The target was a bacterial pantothenate kinase, possibly a single domain of it, with the sequence: MQVYNSETLANKNVLLSKDRRPPDKLEVLEDRIVVYSRDEILEIPINSMRAKALLDRLSYGGELTQEIYI

The starting design was a 92-residue minibinder: SNSFIFVIEMKIIVKKKDGKEYTLPSEQYVDEDGNILMIEAKLEGDPIIIEMDGKNAEIFTKNGTIELEAKDFEDAIKKFIIIYEEEKKKQQ

Backbone model:
């Protein structure tokens, strides 16, 4: 399964909303995503919208451009 | 329960009719639903922070905070660039 360390999560700009820090570790299992933050463990069902948002962000690797005309 | 925010790196290019452009490297803080919560950007090397509450935009700059009415973040950026250019002219 996939394991993401804190450095990789920071580089992917995945932050906990509570303190705006990357998690210590994230594991993608067959049925869930497990998130480790200090002494807390959060489990997210793999088929949930939160899991989809995380997986989409972890797969992203491009730079975006927005054009504004004045 | 706990949730996540994502930081999206984005280059904002503001193009004027006369061909002048501003390139603003930006980091956009978005929630899990894709809503923009805040934009941190640089304009000609100077950091700015853009926040919105309804139709009220606040833009935090090194020279102080600018408040303006804006439809959305794009509209806020348009209006800010106009103000920015006016302030530059006053310093000449």
């Amino acid at each position: 399964m996939q394991v993401y360390n804190s450095e990789t999560l920071a580089n992917k700009n995945v932050l906990l909303s509570k303190d705006r820090r990357p998690p210590d570790k994230l594991e993608v299992l067959e049925d869930r995503i497990v998130v480790y933050s200090r002494d807390e463990i959060l489990e997210i069902p793999i088929n949930s919208m939160r899991a989809k948002a995380l997986l989409d962000r972890l797969s992203y690797g491009g730079e975006l451009t927005q054009e504004i005309y004045i | 329960s706990n949730s996540f925010i994502f930081v999206i790196e984005m280059k904002i290019i503001v193009k004027k009719k006369d061909g002048k452009e501003y390139t603003l490297p930006s980091e956009q803080y978005v929630d899990e639903d894709g809503n923009i919560l805040m934009i941190e950007a640089k304009l000609e090397g100077d950091p700015i922070i853009i926040e919105m509450d309804g139709k009220n935009a606040e833009i935090f700059t090194k020279n102080g905070t600018i408040e303006l009415e804006a439809k959305d973040f794009e509209d806020a950026i348009k209006k800010f660039i106009i103000i920015y250019e006016e302030e530059k002219k006053k310093q000449q």

The binder's first strand paired with two stretches of target backbone, Asn13 to Ser17 and Leu64 to Ile70. Its first helix covered target Ile68 and Ile70, and a loop approached target Arg50. Every structure and outcome here was computed, so the verdicts reflect predictions and not measured affinities.

The first round introduced p.Lys15Tyr. Binder Lys15 had formed a salt bridge with target Glu67, rested against Tyr69 and paired its backbone with Ile68 and Ile70. The modelled interface deteriorated sharply, and no reliable pose emerged. Losing the charge pair was a plausible cause.

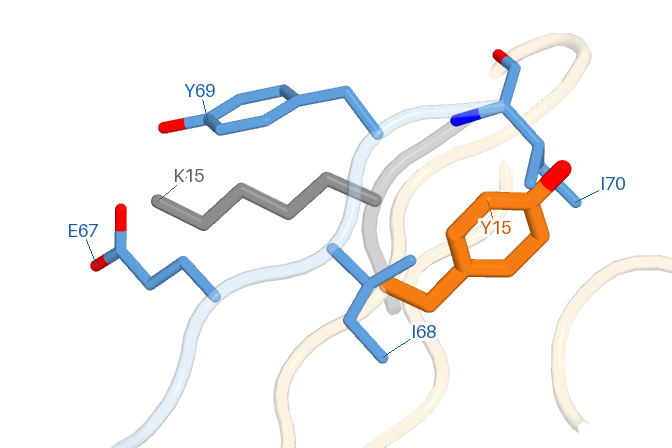
The p.Lys15Tyr variant overlaid on the earlier pose near target Glu67 and Tyr69, with the old side chain gray, the new one orange and target residues blue. Here and below, any dashes link polar atoms that lie close in one sampled model; some don't hold up in repeat predictions, and the text doesn't count them.

Round 2 tested p.Met10Tyr, where the methionine had lain against target Leu64, Thr65 and Gln66. The modelled interface improved, and the variant became the incumbent, the best design so far. Tyr10 touched Leu64 and Gln66, while binder Asn2 gained contacts with target Ser17 and Lys18. Local packing did not explain the gain.

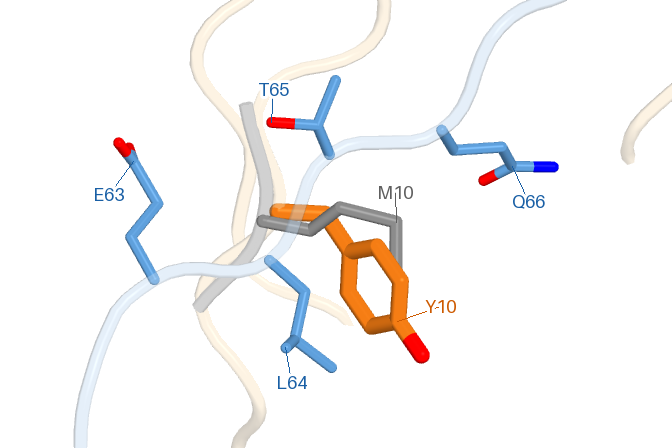
The p.Met10Tyr replacement beside target Leu64, Thr65 and Gln66.

In round 3, p.Phe4Leu altered a residue nestled among target Val14, Leu16, Val35, Ile44 and Leu54. The modelled interface held steady, and the incumbent stayed. Leu4 reached only Leu54, and binder Asn2 gained a hydrogen bond to target Glu40. A smaller hydrophobic group apparently sufficed.

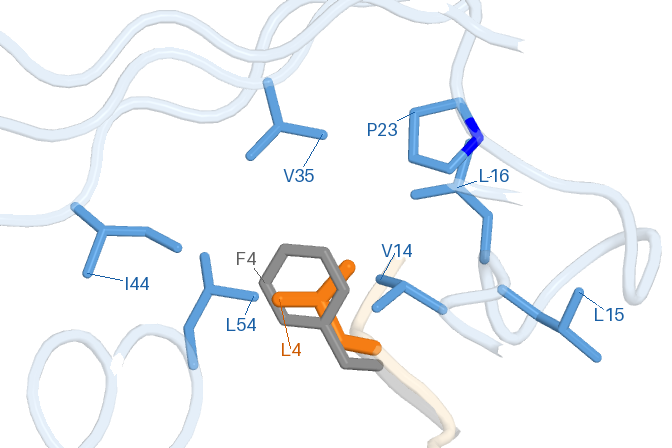
The p.Phe4Leu replacement among target Val14, Leu16, Val35, Ile44 and Leu54.

Round 4 brought p.Ile8Gln to a residue that had only grazed target Arg57 and Leu64. With the modelled interface essentially unchanged, it was not adopted. Gln8 hydrogen-bonded to target Arg57, Tyr60 and the Gly62 backbone, but these bonds may merely have repaid the cost of displacing water.

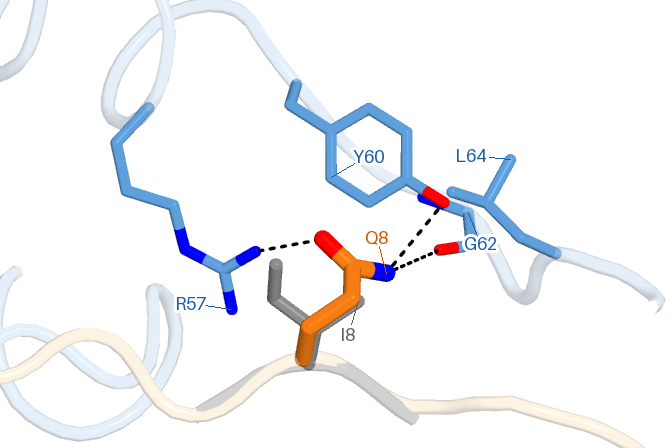
The p.Ile8Gln replacement near target Arg57, Tyr60, Gly62 and Leu64.

Round 5 applied p.Glu32Lys to the loop residue that formed a salt bridge with target Arg50. A severe deterioration of the modelled interface followed, leaving no trustworthy pose. The charge reversal probably turned attraction into repulsion.

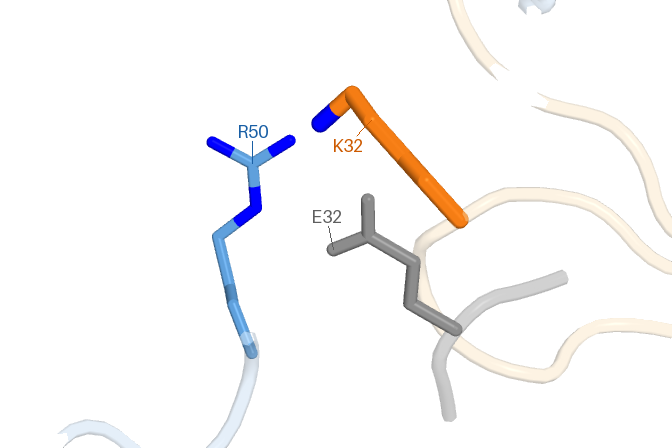
The p.Glu32Lys variant overlaid on the earlier pose at target Arg50.

Round 6 tried p.Ser3Pro, where serine had hydrogen-bonded to target Ser17 through both backbone and side chain. The modelled interface deteriorated greatly, and the binder could not be placed with confidence. Proline lacks both the amide hydrogen and the hydroxyl, which likely undid this anchor.

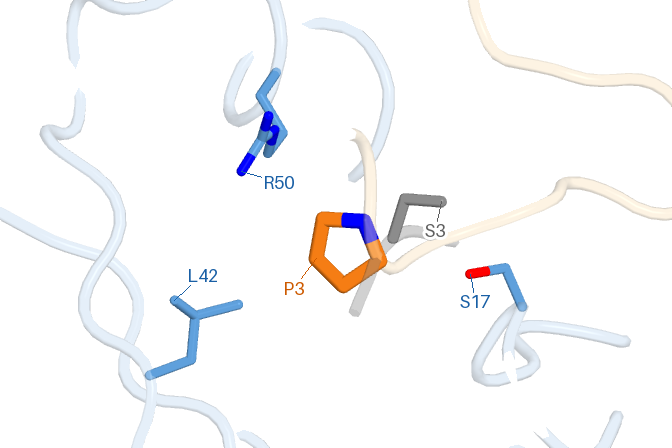
The p.Ser3Pro replacement near target Ser17, Leu42 and Arg50.

In round 7, p.Tyr10Arg replaced the ring lying against target Leu64 and Gln66. The modelled interface was no better or worse, so tyrosine remained. Arg10 touched those residues and Thr65, suggesting that aromatic character was unnecessary here.

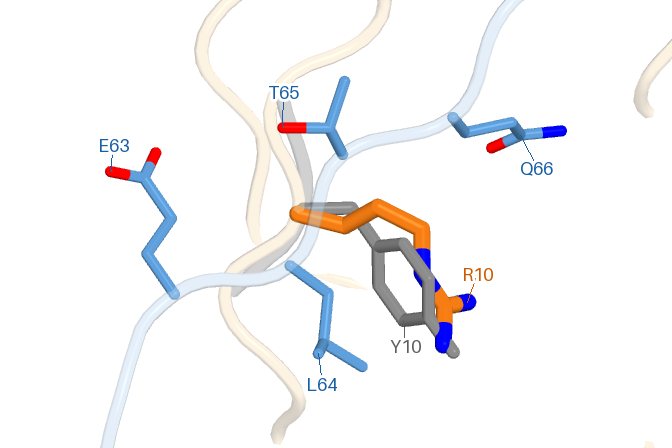
The p.Tyr10Arg replacement beside target Leu64, Thr65 and Gln66.

Round 8 examined p.Val7Asn. The valine had packed against target Asn13 and Leu15, and its backbone had bonded to Asn13 and Arg57. Here the modelled interface deteriorated markedly, without a dependable pose. Asparagine is polar and less suited to strands than valine, so both packing and pairing may have suffered.

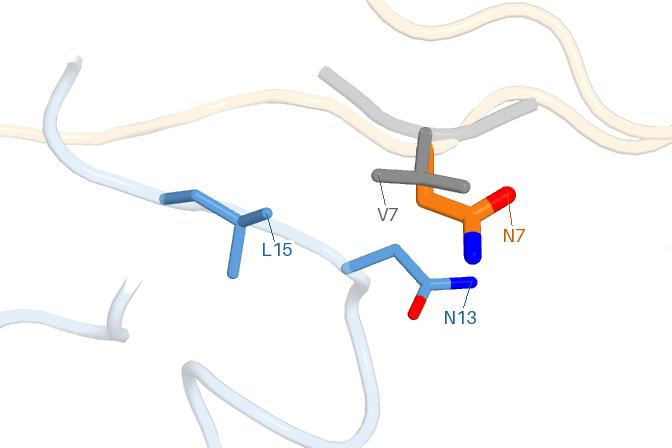
The p.Val7Asn variant overlaid on the earlier pose at target Asn13 and Leu15.

Round 9 combined p.Phe4Tyr and p.Phe6Leu. Phe4 had filled the hydrophobic pocket around target Val35, while Phe6 had contacted target Val14, Ala53, Leu54 and Arg57. The modelled interface deteriorated drastically, and no credible pose was found. A buried hydroxyl or lost ring packing could have been responsible, but neither was tested alone.

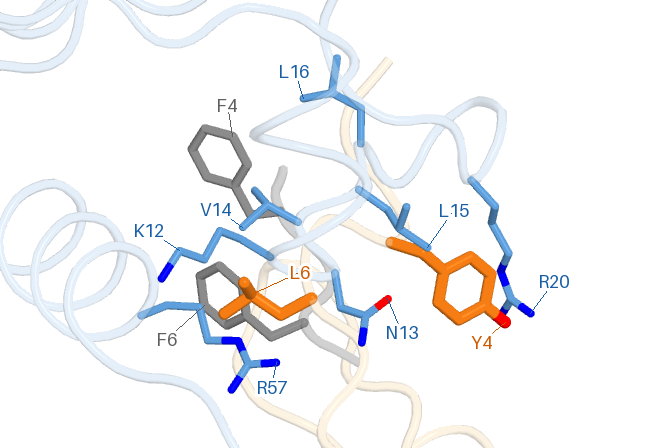
The p.Phe4Tyr and p.Phe6Leu variant overlaid on the earlier pose near target Val14, Leu16 and Arg57.

Round 10 paired p.Tyr10Gly with p.Glu40Thr. Tyr10 had touched target Leu64 and Gln66, whereas binder Glu40, in the third strand, had no consistent target contact. The modelled interface improved, and both replacements entered the incumbent. Gly10 only brushed target Glu63 and Leu64, and Thr40 made no lasting contact. Binder Glu9 gained a hydrogen bond to target Asn13, and binder Lys11 shifted its packing from target Glu63 to Thr65. The strand may have settled differently, though neither replacement could be credited individually.

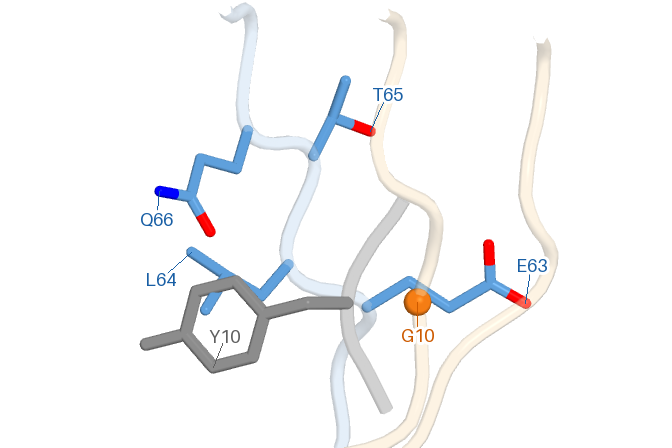
The p.Tyr10Gly replacement beside target Glu63 to Gln66.

In round 11, p.Glu32Arg replaced the salt-bridge partner of target Arg50. The modelled interface deteriorated steeply, and the pose became uncertain. As with lysine, a positive charge facing Arg50 was the likely reason.

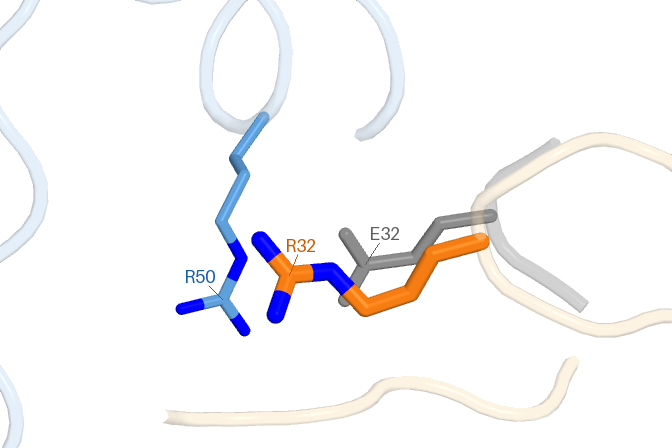
The p.Glu32Arg variant overlaid on the earlier pose at target Arg50.

Round 12 made p.Ile5Leu, at a residue that paired with the backbone of target Leu15 and touched Ser17. Little changed in the modelled interface, and the incumbent stood. Leu5 kept the pairing and leaned on target Arg20 instead, suggesting that the backbone mattered more than the exact side-chain shape.

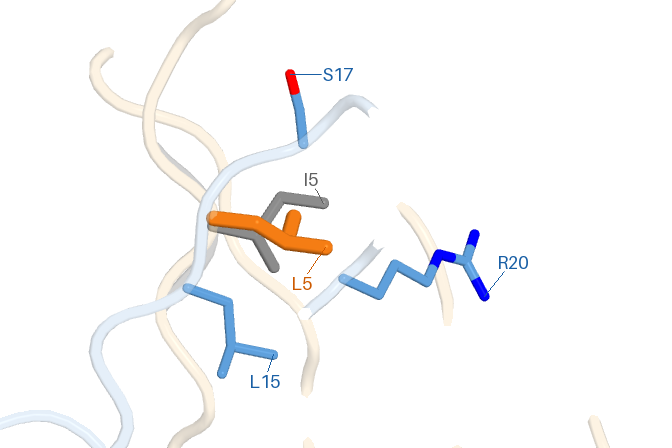
The p.Ile5Leu replacement near target Leu15, Ser17 and Arg20.

Round 13 joined p.Phe4Leu, in the hydrophobic pocket, with p.Val7Gln, where valine had rested on target Asn13 and Leu15. The modelled interface deteriorated substantially. Leu4 touched only Val35 and Leu54, while Gln7 still paired with Asn13 but lost Leu15 and the backbone bond to Arg57. Because Leu4 had been tolerated in an earlier incumbent, suspicion fell on glutamine, although the losses may have compounded.

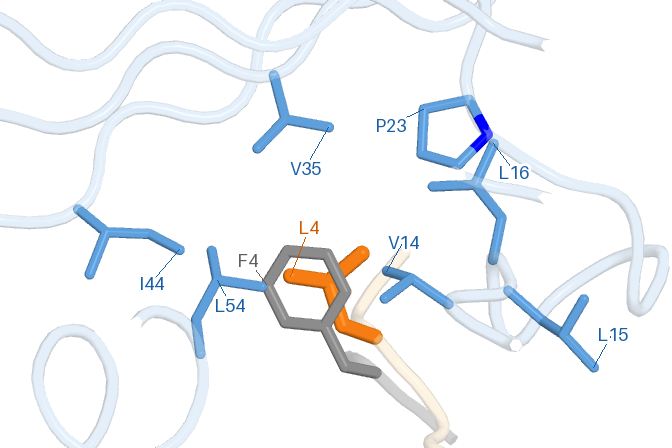
The p.Phe4Leu replacement among target Val14, Leu16, Val35 and Leu54.

Round 14 turned to the first helix with p.Ile77Gln, where isoleucine had packed against target Ile68. The result was a much deteriorated modelled interface with no convincing pose. A polar amide probably suited this hydrophobic contact poorly, and may also have disturbed the binder's fold.

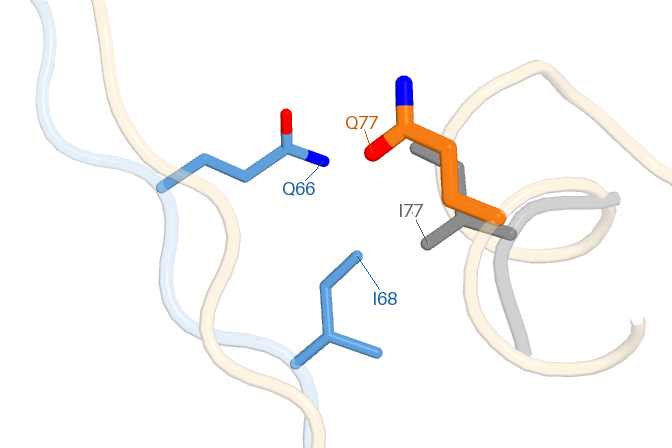
The p.Ile77Gln variant overlaid on the earlier pose near target Gln66 and Ile68.

In round 15, p.Lys17Trp changed a loop residue that had scarcely reached target Ile70. The modelled interface deteriorated heavily, and no placement was reliable. So faint a contact did not explain this, though the bulky ring may have strained the loop.

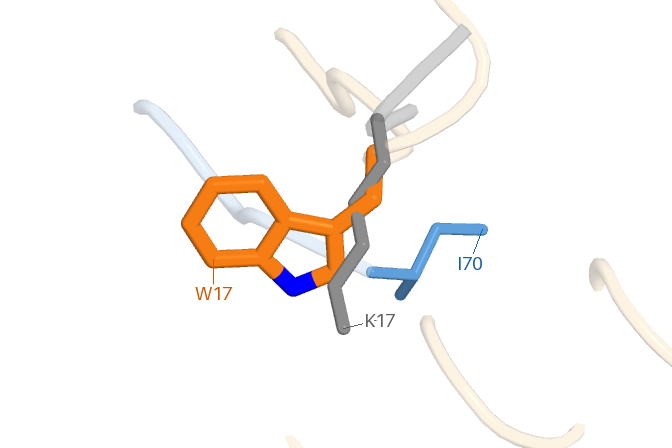
The p.Lys17Trp variant overlaid on the earlier pose at target Ile70.

Round 16 coupled p.Tyr29Leu with p.Glu32Arg. Tyr29, in the second strand, had lightly touched target Leu15, and Glu32 had paired with Arg50. Deterioration of the modelled interface was pronounced, with no secure pose. Arg32 alone had done the same, so the effect of Leu29 remained unknown.

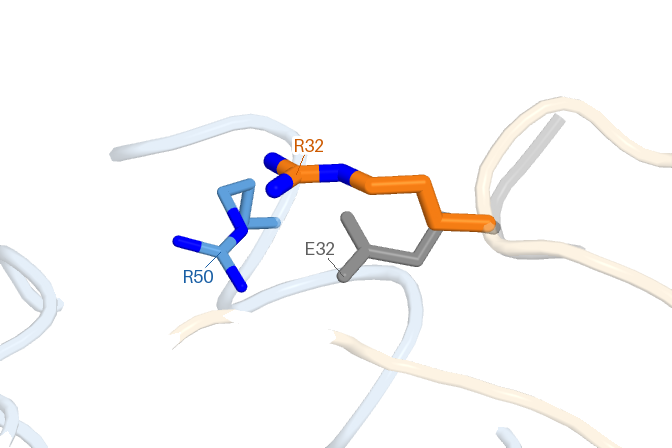
The p.Glu32Arg replacement overlaid on the earlier pose at target Arg50.

Round 17 introduced p.Lys16Phe, where lysine had lain against target Ile70. The modelled interface improved, making this variant the incumbent. Phe16 kept that contact and binder Ile82 joined it, although binder Asn2 lost a backbone bond to target Arg50. The ring plausibly gave Ile70 a more complete hydrophobic enclosure.

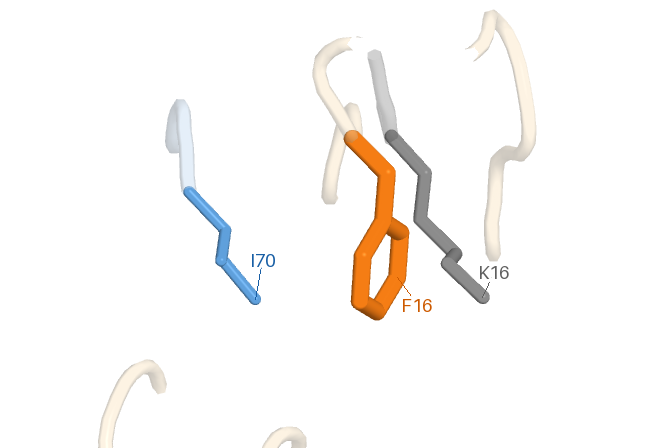
The p.Lys16Phe replacement against target Ile70.

Round 18 tested p.Phe4Asn, replacing the ring held by target Val14, Leu16, Val35, Ile44 and Leu54. The modelled interface deteriorated severely, and no clear pose remained. Unlike leucine, the small polar amide presumably could not satisfy this nonpolar pocket.

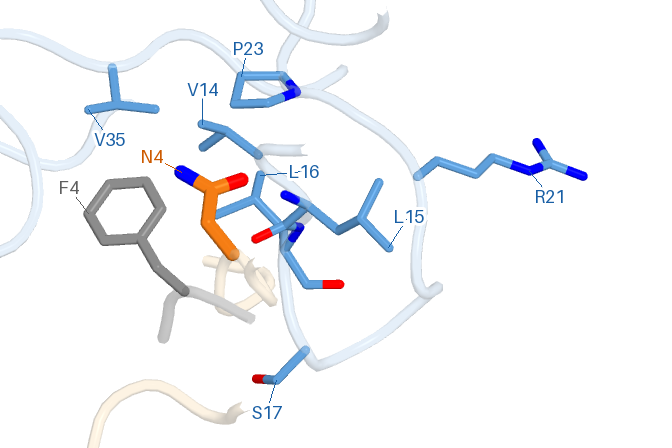
The p.Phe4Asn variant overlaid on the earlier pose near target Val14, Leu16 and Val35.

The best design was that of round 17, which differed from the start by p.Met10Gly, p.Lys16Phe and p.Glu40Thr. Its modelled interface was confidently predicted and greatly improved over the starting one. Its sequence was: SNSFIFVIEGKIIVKFKDGKEYTLPSEQYVDEDGNILMITAKLEGDPIIIEMDGKNAEIFTKNGTIELEAKDFEDAIKKFIIIYEEEKKKQQ

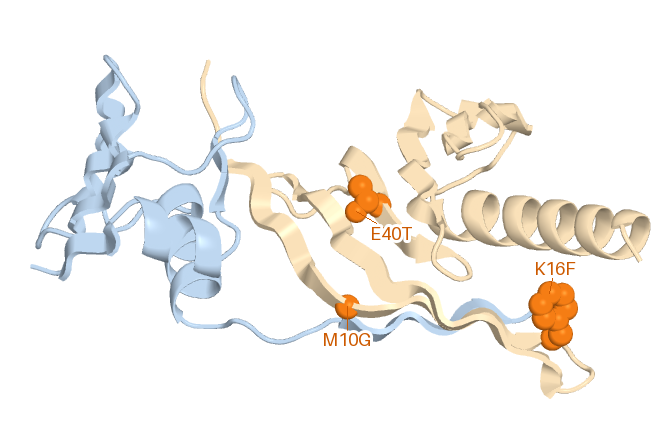
The final complex, with the target pale blue, the binder pale orange and side chains differing from the start as orange spheres.

Overall, the predictions favored a binder strand paired with both target stretches, with Ser3 bonded to target Ser17 and Val7 against target Asn13 and Leu15. They favored a hydrophobic residue, phenylalanine or leucine, at binder position 4, alongside Phe6, which was never varied alone. Target Ile68 and Ile70 were best served by nonpolar cover, including binder Ile77 and Phe16. Complementary charges were preferred, with binder Lys15 facing target Glu67 and binder Glu32 facing target Arg50. Binder positions 5, 8 and 10 allowed some variety, and extra hydrogen bonds did not by themselves help. The predictions disfavored proline at binder position 3, polar amides at 4, 77 and probably 7, tyrosine at 15, tryptophan at 17 and a positive charge at 32.